# Designing a minibinder for riboflavin kinase

The target is riboflavin kinase from a Rhodospirillaceae bacterium.

Target sequence: MQNKMLTGRITTGLGKAAGFMDVEWANQAFCDILGQLPFPGTVNVKLSSNEDMKVWSCIKSVPGQLIKPPDPNWCKSFVYKAEISGKIKAAIILPDVKDYPDDQMELIASENVRERLSLEDGDQVNIEIWVDGRLD

Starting binder: MSELERLVERIREIAERIIERGKNHPDQQAFLEFIIEFFTPENIRAILDYYAEQLDPEDLERQAERMLETLERFLEELEEEEEEEEAQ

Here is the predicted structure of the unmutated complex.
């Protein structure tokens, strides 16, 4: 298992992963990943350095844990375990869609990240990501 | 299946070339350490074998193509930087 530290800024989200939060099968999958029921909504981060964007591109090309919806009208998502600011267990949800921005990350957590860390849009945040070639 | 095997072989080849050329790029060591540790021949095979149990063949090939395209882009960037340095 390999962990990488990336830095970005809190942004108003895309809403892509937030749609999954309203669906019961996805909430159960997220609960299994986080160990707790997820806090509603996503924390959205935009990467700012070119080296971090290159690392994120590499991570995205290596599959995370696959979430395969029971309804084929929903897209697949890849999940990477993460930690926000060294304090909050989280997961990055990457929808398998063609036009997802290269510098965006959407994260879920079991608590209100913005409140706990007093974060607003534009604030810098560190994201530690665990990348594992085998997800057993 | 033979197309997937061809893609795996190409991914392995390109990753090895990135690792070898990366020795000459100390300013990109964090990125290159990721490539060295994660895109080893054993790990590439293990990742795609893991996915082969879960993805339809077309989806698996698309993921392998994405991995190859990403690595090819990085190799090209390293070559361009070397050419710029030689021209300076």
């Amino acid at each position: 298992m390999q962990n990488k530290m990336l830095t970005g800024r809190i942004t108003t989200g895309l809403g892509k992963a937030a749609g999954f939060m309203d669906v019961e099968w996805a909430n159960q999958a997220f609960c299994d990943i986080l160990g707790q029921l997820p806090f509603p909504g996503t924390v959205n981060v935009k990467l700012s350095s070119n080296e971090d964007m290159k690392v994120w591109s590499c991570i995205k090309s290596v599959p995370g844990q696959l979430i395969k919806p029971p309804d084929p009208n929903w897209c697949k998502s890849f999940v990477y375990k993460a930690e926000i600011s060294g304090k909050i267990k989280a997961a990055i949800i990457l929808p398998d869609v063609k036009d997802y921005p290269d510098d965006q990350m959407e994260l879920i957590a079991s608590e209100n990240v913005r409140e706990r860390l007093s974060l607003e849009d534009g604030d810098q945040v560190n994201i530690e990501i665990w990348v594992d070639g085998r997800l057993d | 299946m033979s197309e997937l095997e061809r893609l795996v072989e190409r991914i392995r080849e390109i990753a090895e070339r990135i690792i070898e050329r990366g020795k000459n790029h100390p300013d990109q060591q964090a990125f290159l350490e990721f490539i060295i540790e994660f895109f080893t021949p054993e790990n590439i095979r293990a990742i795609l074998d893991y996915y082969a149990e879960q993805l339809d063949p077309e989806d698996l090939e698309r993921q392998a193509e994405r991995m190859l395209e990403t690595l090819e882009r990085f190799l090209e960037e390293l070559e361009e930087e070397e050419e710029e340095e030689e021209a300076q």

All structures and outcomes below are computed predictions, and none has been checked by experiment.

## Helix 2 and helix 4 contacts

Problem: In the starting binder, Phe38 rests on target Val62 and Val131, while Gln63 grazes target Phe78 and Asp96. What does F38Y+Q63K do?

Solution: It is predicted to strengthen binding. Tyr38 keeps both valines and adds target Gly133 and Arg134, while Lys63 only brushes target Lys60 and Phe78. Tyrosine's longer reach may help, though neither mutation is tested alone. This mutant becomes the parent, the design on which mutants are built until one improves on it.

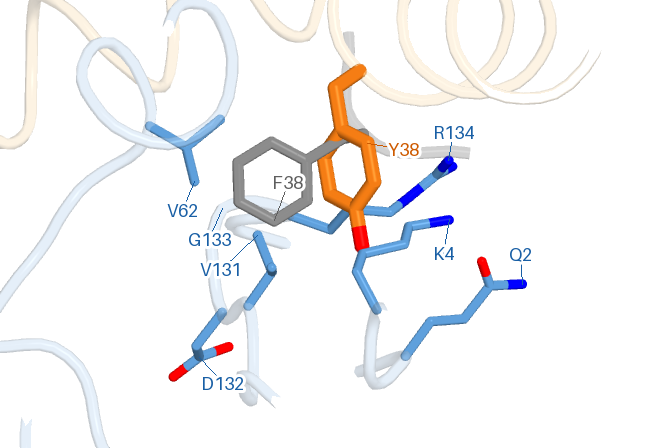
F38Y, with the old side chain gray, the new one orange and target residues blue, including Val62, Val131, Gly133 and Arg134. Here and below, any dashes link polar atoms that lie close in one sampled model; some don't hold up in repeat predictions, and the text doesn't count them.

Problem: Binder Gln28 hydrogen-bonds to target Lys54, Phe34 lies against target Lys4, Cys58, Ile59, Val62 and Val131, and Ile47 touches target Pro63. How does Q28R+F34L+I47V fare?

Solution: The mutant is computed to be unfavorable. It cannot be placed reliably on the target, so its contacts are unknown. Shrinking two hydrophobic side chains may leave the interface underfilled.

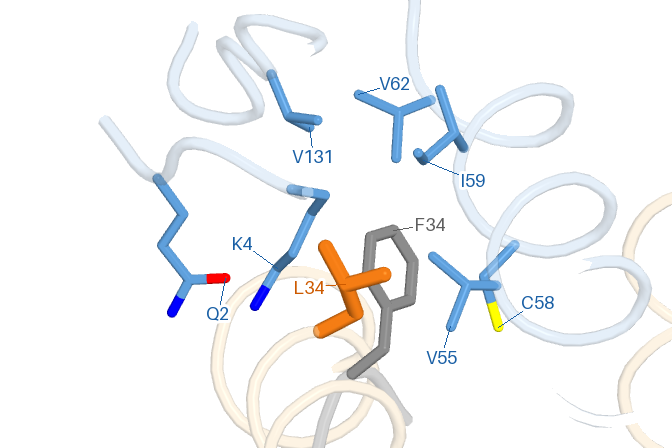
F34L beside target Cys58, Ile59, Val62 and Val131.

Problem: F34M+E77K changes the same phenylalanine and binder Glu77, which forms a salt bridge with target Lys54. What follows?

Solution: Weaker binding is predicted, again without a trustworthy bound structure. Losing the ring and putting a positive charge near target Lys54 could each contribute.

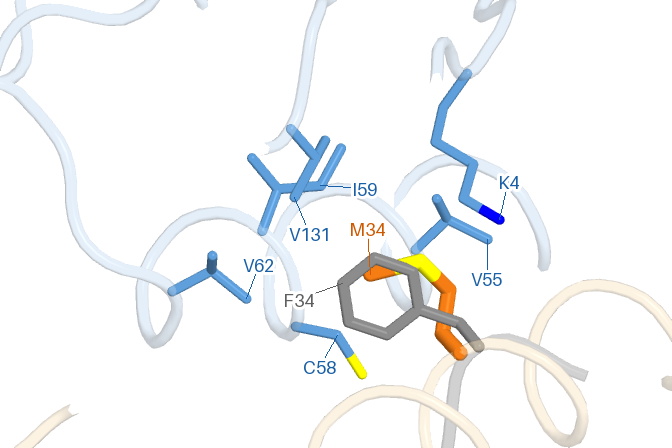
F34M beside target Cys58, Ile59, Val62 and Val131.

Problem: On binder helix 4, Met67 contacts target Ser61 and Thr70 skims target Ser57. What is the effect of M67Q+T70Y?

Solution: The pair is predicted to weaken binding. Gln67 retains its serine contact and Tyr70 meets its serine more fully, so the contacts do not explain the result.

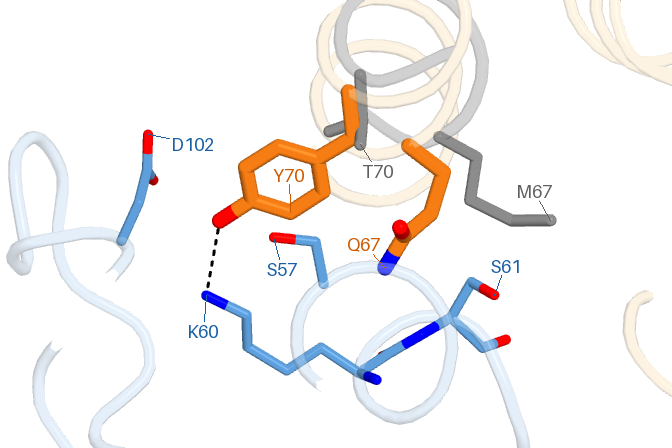
M67Q+T70Y with target Ser57, Lys60 and Ser61.

Problem: Binder Gln29 makes a backbone hydrogen bond with target Glu51, and Tyr38 spans target Val62, Val131, Gly133 and Arg134. What happens with Q29Y+Y38V?

Solution: This combination is computed to be unfavorable. Tyr29 hardly reaches target Glu51, and Val38 keeps only a faint contact with target Val62. Valine is probably too short to cover the tyrosine's patch.

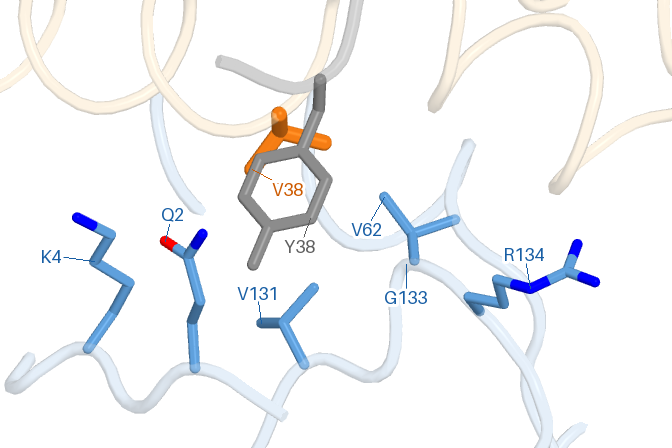
Y38V near target Val62, Val131, Gly133 and Arg134.

Problem: Binder Gln28 hydrogen-bonds to target Lys54. Phe31, on helix 2, leans on target Lys54 and Cys58 and makes a backbone hydrogen bond with target Glu51. What does Q28R+F31A do?

Solution: It is predicted to strengthen binding greatly and becomes the parent. Arg28 has no lasting contact, and Ala31 sits against target Lys54 and Val55. Binder Ile35, Phe39 and Glu42 gain contacts with target Cys58, Val62 and Asp136, respectively. Removing the ring may let the helix settle differently, although the two mutations' effects cannot be separated.

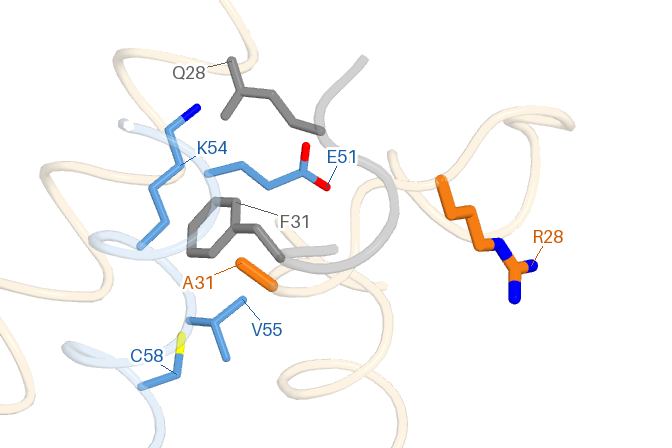
Q28R+F31A with target Glu51, Lys54, Val55 and Cys58.

Problem: Binder Tyr38 now touches target Gln2, Gly133 and Arg134, while Arg62 on helix 4 forms a salt bridge with target Asp96. How does Y38M+R62G compare?

Solution: Much weaker binding is predicted. Met38 touches target Gln2 and Val62 but gives up Gly133 and Arg134, and Gly62 loses the salt bridge. Both losses plausibly matter, and glycine may also loosen the helix.

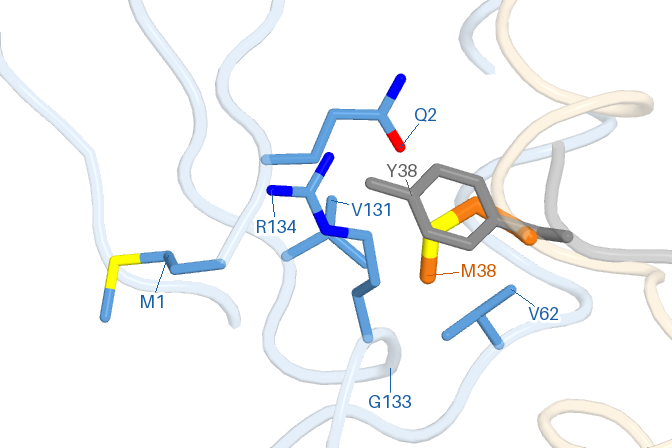
Y38M near target Gln2, Val62, Gly133 and Arg134.

## Helix 3 and its surroundings

Problem: Binder Ala31 contacts target Lys54 and Val55, and loop residue Phe39 contacts target Ser61 and Val62. Binder Tyr51 covers target Pro63 and Phe78 and hydrogen-bonds to the Ser61 backbone. What comes of A31Y+F39L+Y51N?

Solution: The trio is computed to be unfavorable. Tyr31 reaches no new partner, Leu39 makes only glancing contacts, and Asn51 keeps just target Pro63. Lost aromatic packing at 39 and 51 is one possible cause, and renewed bulk at 31 is another.

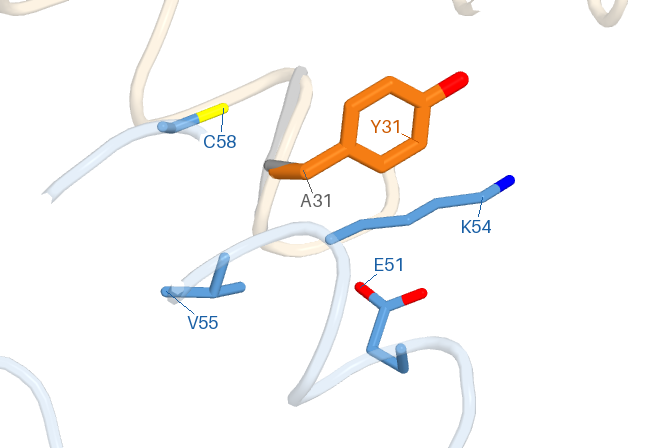
A31Y with target Glu51, Lys54, Val55 and Cys58.

Problem: Binder Gln29 hydrogen-bonds to target Lys54, and Ala46 nestles against target Leu135 and Asp136. What does Q29D+A46R do?

Solution: It is predicted to weaken binding. Asp29 forms a salt bridge with target Lys54 but approaches the negative Glu51. Arg46 contacts target Arg134 instead of alanine's partners, and binder Asn43 loses its hydrogen bond to the target Leu135 backbone. A long side chain may disturb the fit of the target's C-terminal tail.

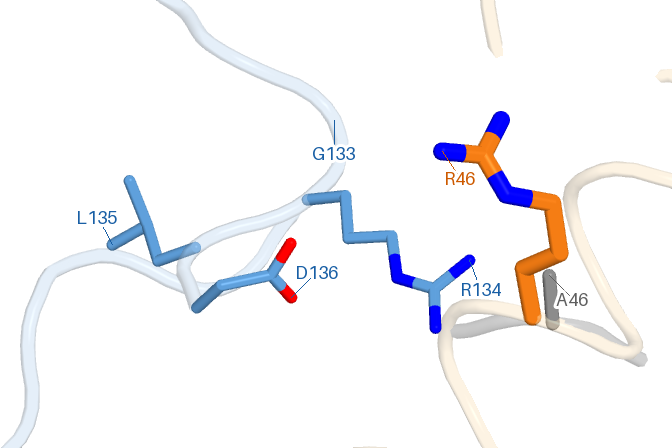
A46R beside target Arg134, Leu135 and Asp136.

Problem: Binder Gln54 touches target Leu66 and makes a backbone hydrogen bond with target Lys68. In the following loop, Leu55 rests on target Phe78. How does Q54Y+L55V fare?

Solution: The change is computed to be strongly unfavorable. Tyr54 keeps target Leu66 but loses the hydrogen bond, while Val55 leaves target Phe78 and only grazes Lys76 and Asp96. This edge of the interface probably loses two supports.

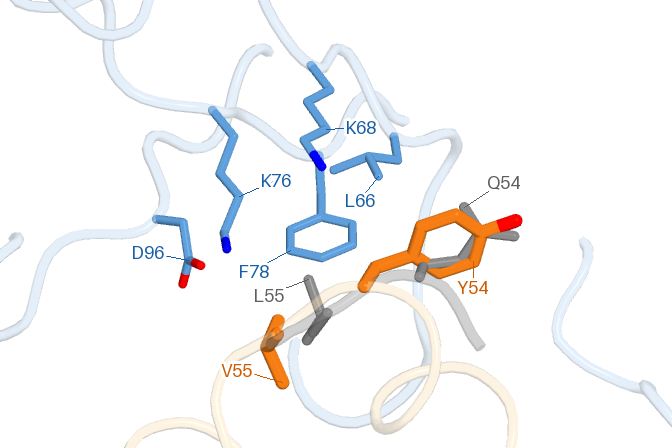
Q54Y+L55V with target Leu66, Lys68 and Phe78.

Problem: Binder His25 in a loop, Asp49 on helix 3 and Leu60 on helix 4 have no persistent target contacts. What happens with H25N+D49E+L60F?

Solution: Stronger binding is predicted, and this mutant becomes the parent. The new residues make no lasting target contacts either, yet binder Tyr38 gains hydrogen bonds to the backbones of target Gln2 and Val131. The effect is presumably indirect, and the contacts do not reveal which mutation is responsible.

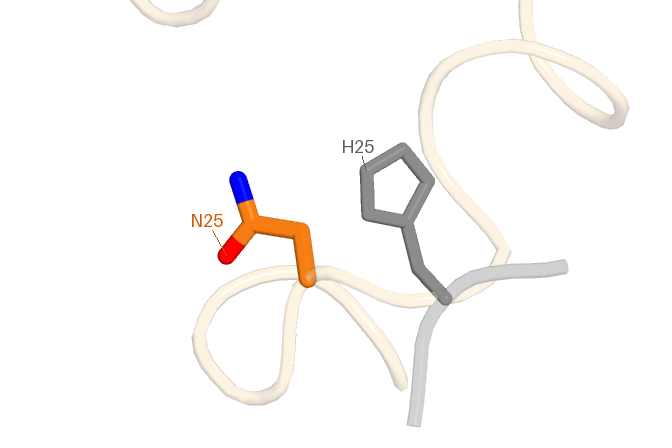
H25N, with the old binder overlaid on the new pose and no target residue near enough to draw.

Problem: Binder Asn43 hydrogen-bonds to the backbones of target Gly133, Leu135 and Asp136. Binder Ala46 touches the latter two, and Thr70 touches target Ser57. What is the effect of N43K+A46E+T70N?

Solution: These mutations are predicted to weaken binding. Lys43 merely brushes target Gly133, Glu46 keeps only target Leu135, and Asn70 hydrogen-bonds to target Ser57. Asparagine's short amide, both donor and acceptor, likely holds the tail's backbone in a way lysine cannot.

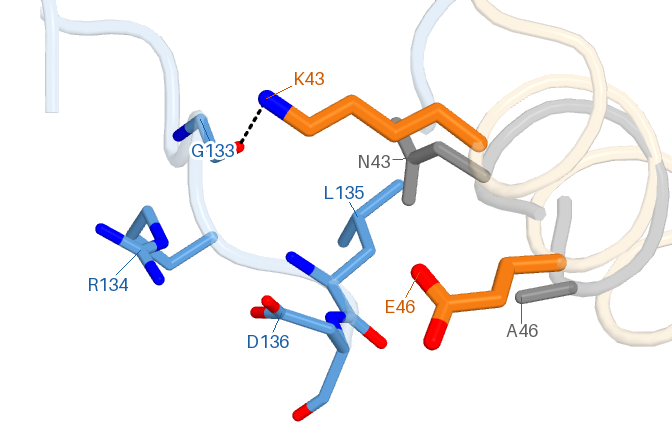
N43K+A46E beside target Gly133, Arg134, Leu135 and Asp136.

## The aromatic side chains and their neighbors

Problem: Binder Arg28 now forms a salt bridge with target Glu51, Phe34 contacts target Lys4, Cys58, Ile59, Val62 and Val131, and Phe39 touches target Ser61. What does R28Y+F34Y+F39W do?

Solution: It is computed to be highly unfavorable. Tyr28 trades the salt bridge for packing against target Lys54, Tyr34 loses target Val62, and Trp39 picks up that valine. A hydroxyl may suit the largely nonpolar site around position 34 poorly, though the other mutations could matter as much.

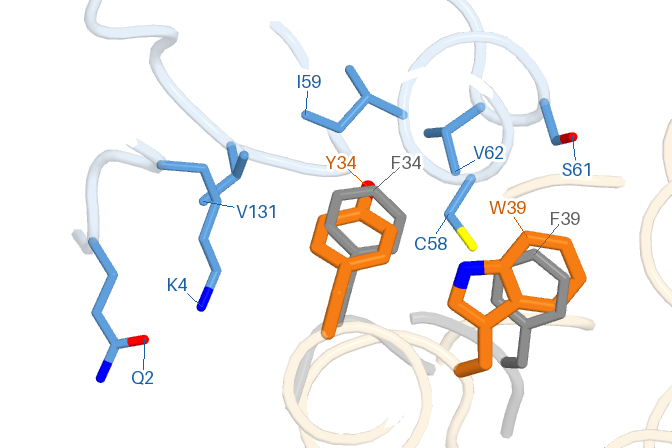
F34Y+F39W with target Cys58, Ile59, Ser61 and Val62.

Problem: Binder Glu33 has a salt bridge with target Lys4 and a backbone hydrogen bond with target Gln2. Binder Tyr38 packs broadly and bonds to the target Gln2 and Val131 backbones. How does E33Y+Y38H compare?

Solution: Binding is predicted to weaken sharply. Tyr33 finds no stable partner, and His38 scarcely reaches target Val62 and Val131. Histidine seems too short to reproduce tyrosine's hydrogen bonds, and the lost charge pair may add to the cost.

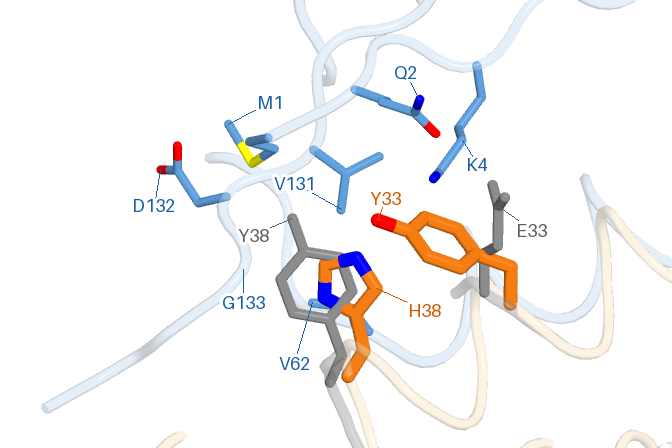
E33Y+Y38H near target Gln2, Lys4, Val62 and Val131.

Problem: Binder Tyr51 bonds to the target Ser61 backbone and covers target Pro63 and Phe78. Binder Asp59, on helix 4, lies near the similarly charged target Asp96. What comes of Y51L+D59Y?

Solution: The mutant is computed to be very unfavorable. Tyr59 contacts target Lys76 and hydrogen-bonds to target Asp96, but Leu51 retains only target Pro63. Losing the ring and hydroxyl at 51 probably outweighs any relief of charge repulsion.

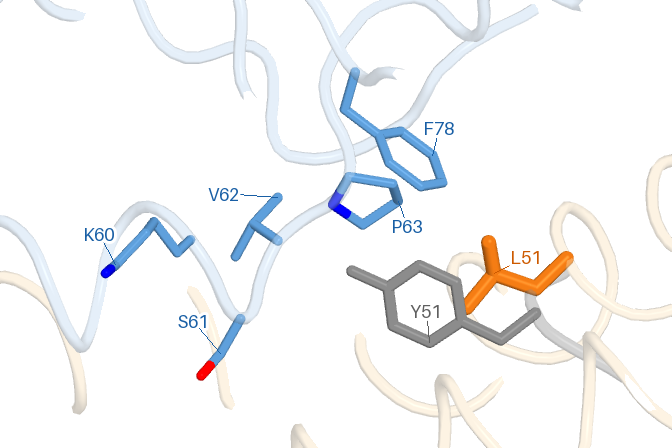
Y51L with target Ser61, Pro63 and Phe78.

Problem: On helix 3, binder Tyr50 spans target Pro63 and Leu135, while Glu77 on helix 4 pairs with target Lys54. What happens with Y50K+E77S?

Solution: Weaker binding is predicted, so the parent stays. Lys50 keeps only target Pro63, and Ser77 cannot form the salt bridge. Either loss could account for the result.

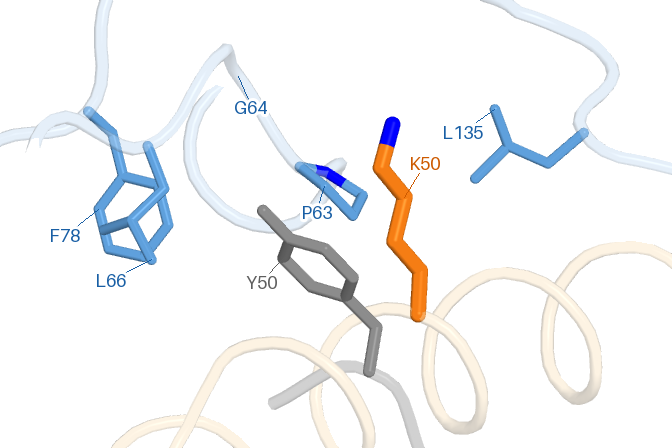
Y50K near target Pro63, Gly64 and Leu135.

## What this target wants from a binder

The best design carries H25N+Q28R+F31A+F38Y+D49E+L60F+Q63K. It is predicted to bind far more strongly than the starting binder, with a confidently modelled interface.

Final binder: MSELERLVERIREIAERIIERGKNNPDRQAALEFIIEYFTPENIRAILEYYAEQLDPEDFERKAERMLETLERFLEELEEEEEEEEAQ

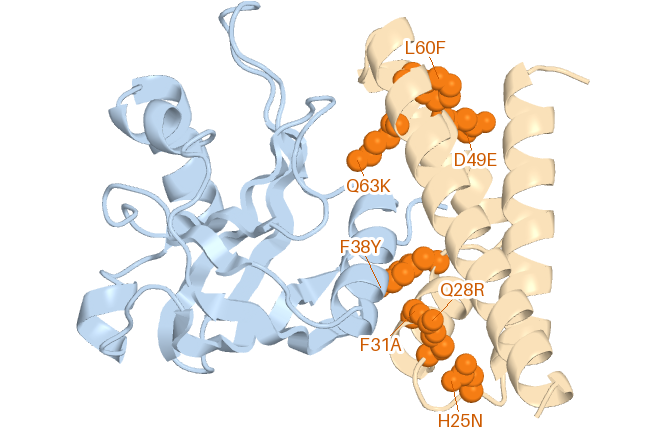
The final complex, with the target pale blue, the binder pale orange and side chains that differ from the start as orange spheres.

Every mutant combines mutations, so preferences at single positions are inferences. The predictions favor an aromatic center: binder Phe34 on the hydrophobic patch of target Cys58, Ile59, Val62 and Val131, Tyr38 and Tyr51 combining ring packing with hydrogen bonds to the target backbone, and Tyr50 across target Pro63 and Leu135.

Around that center, they favor small residues at binder positions 31 and 46, an amide at 43 for the target's tail, and Gln54 and Leu55 at the end of helix 3. Binder Arg28, Glu33, Arg62 and Glu77 complement the charges of target Glu51, Lys4, Asp96 and Lys54, respectively.

The predictions disfavor shrinking the central aromatics, adding a hydroxyl at 34, enlarging 31 or 46, and breaking those salt bridges. They also suggest that positions away from the target are worth varying, and that a new contact may not repay the loss of an established one.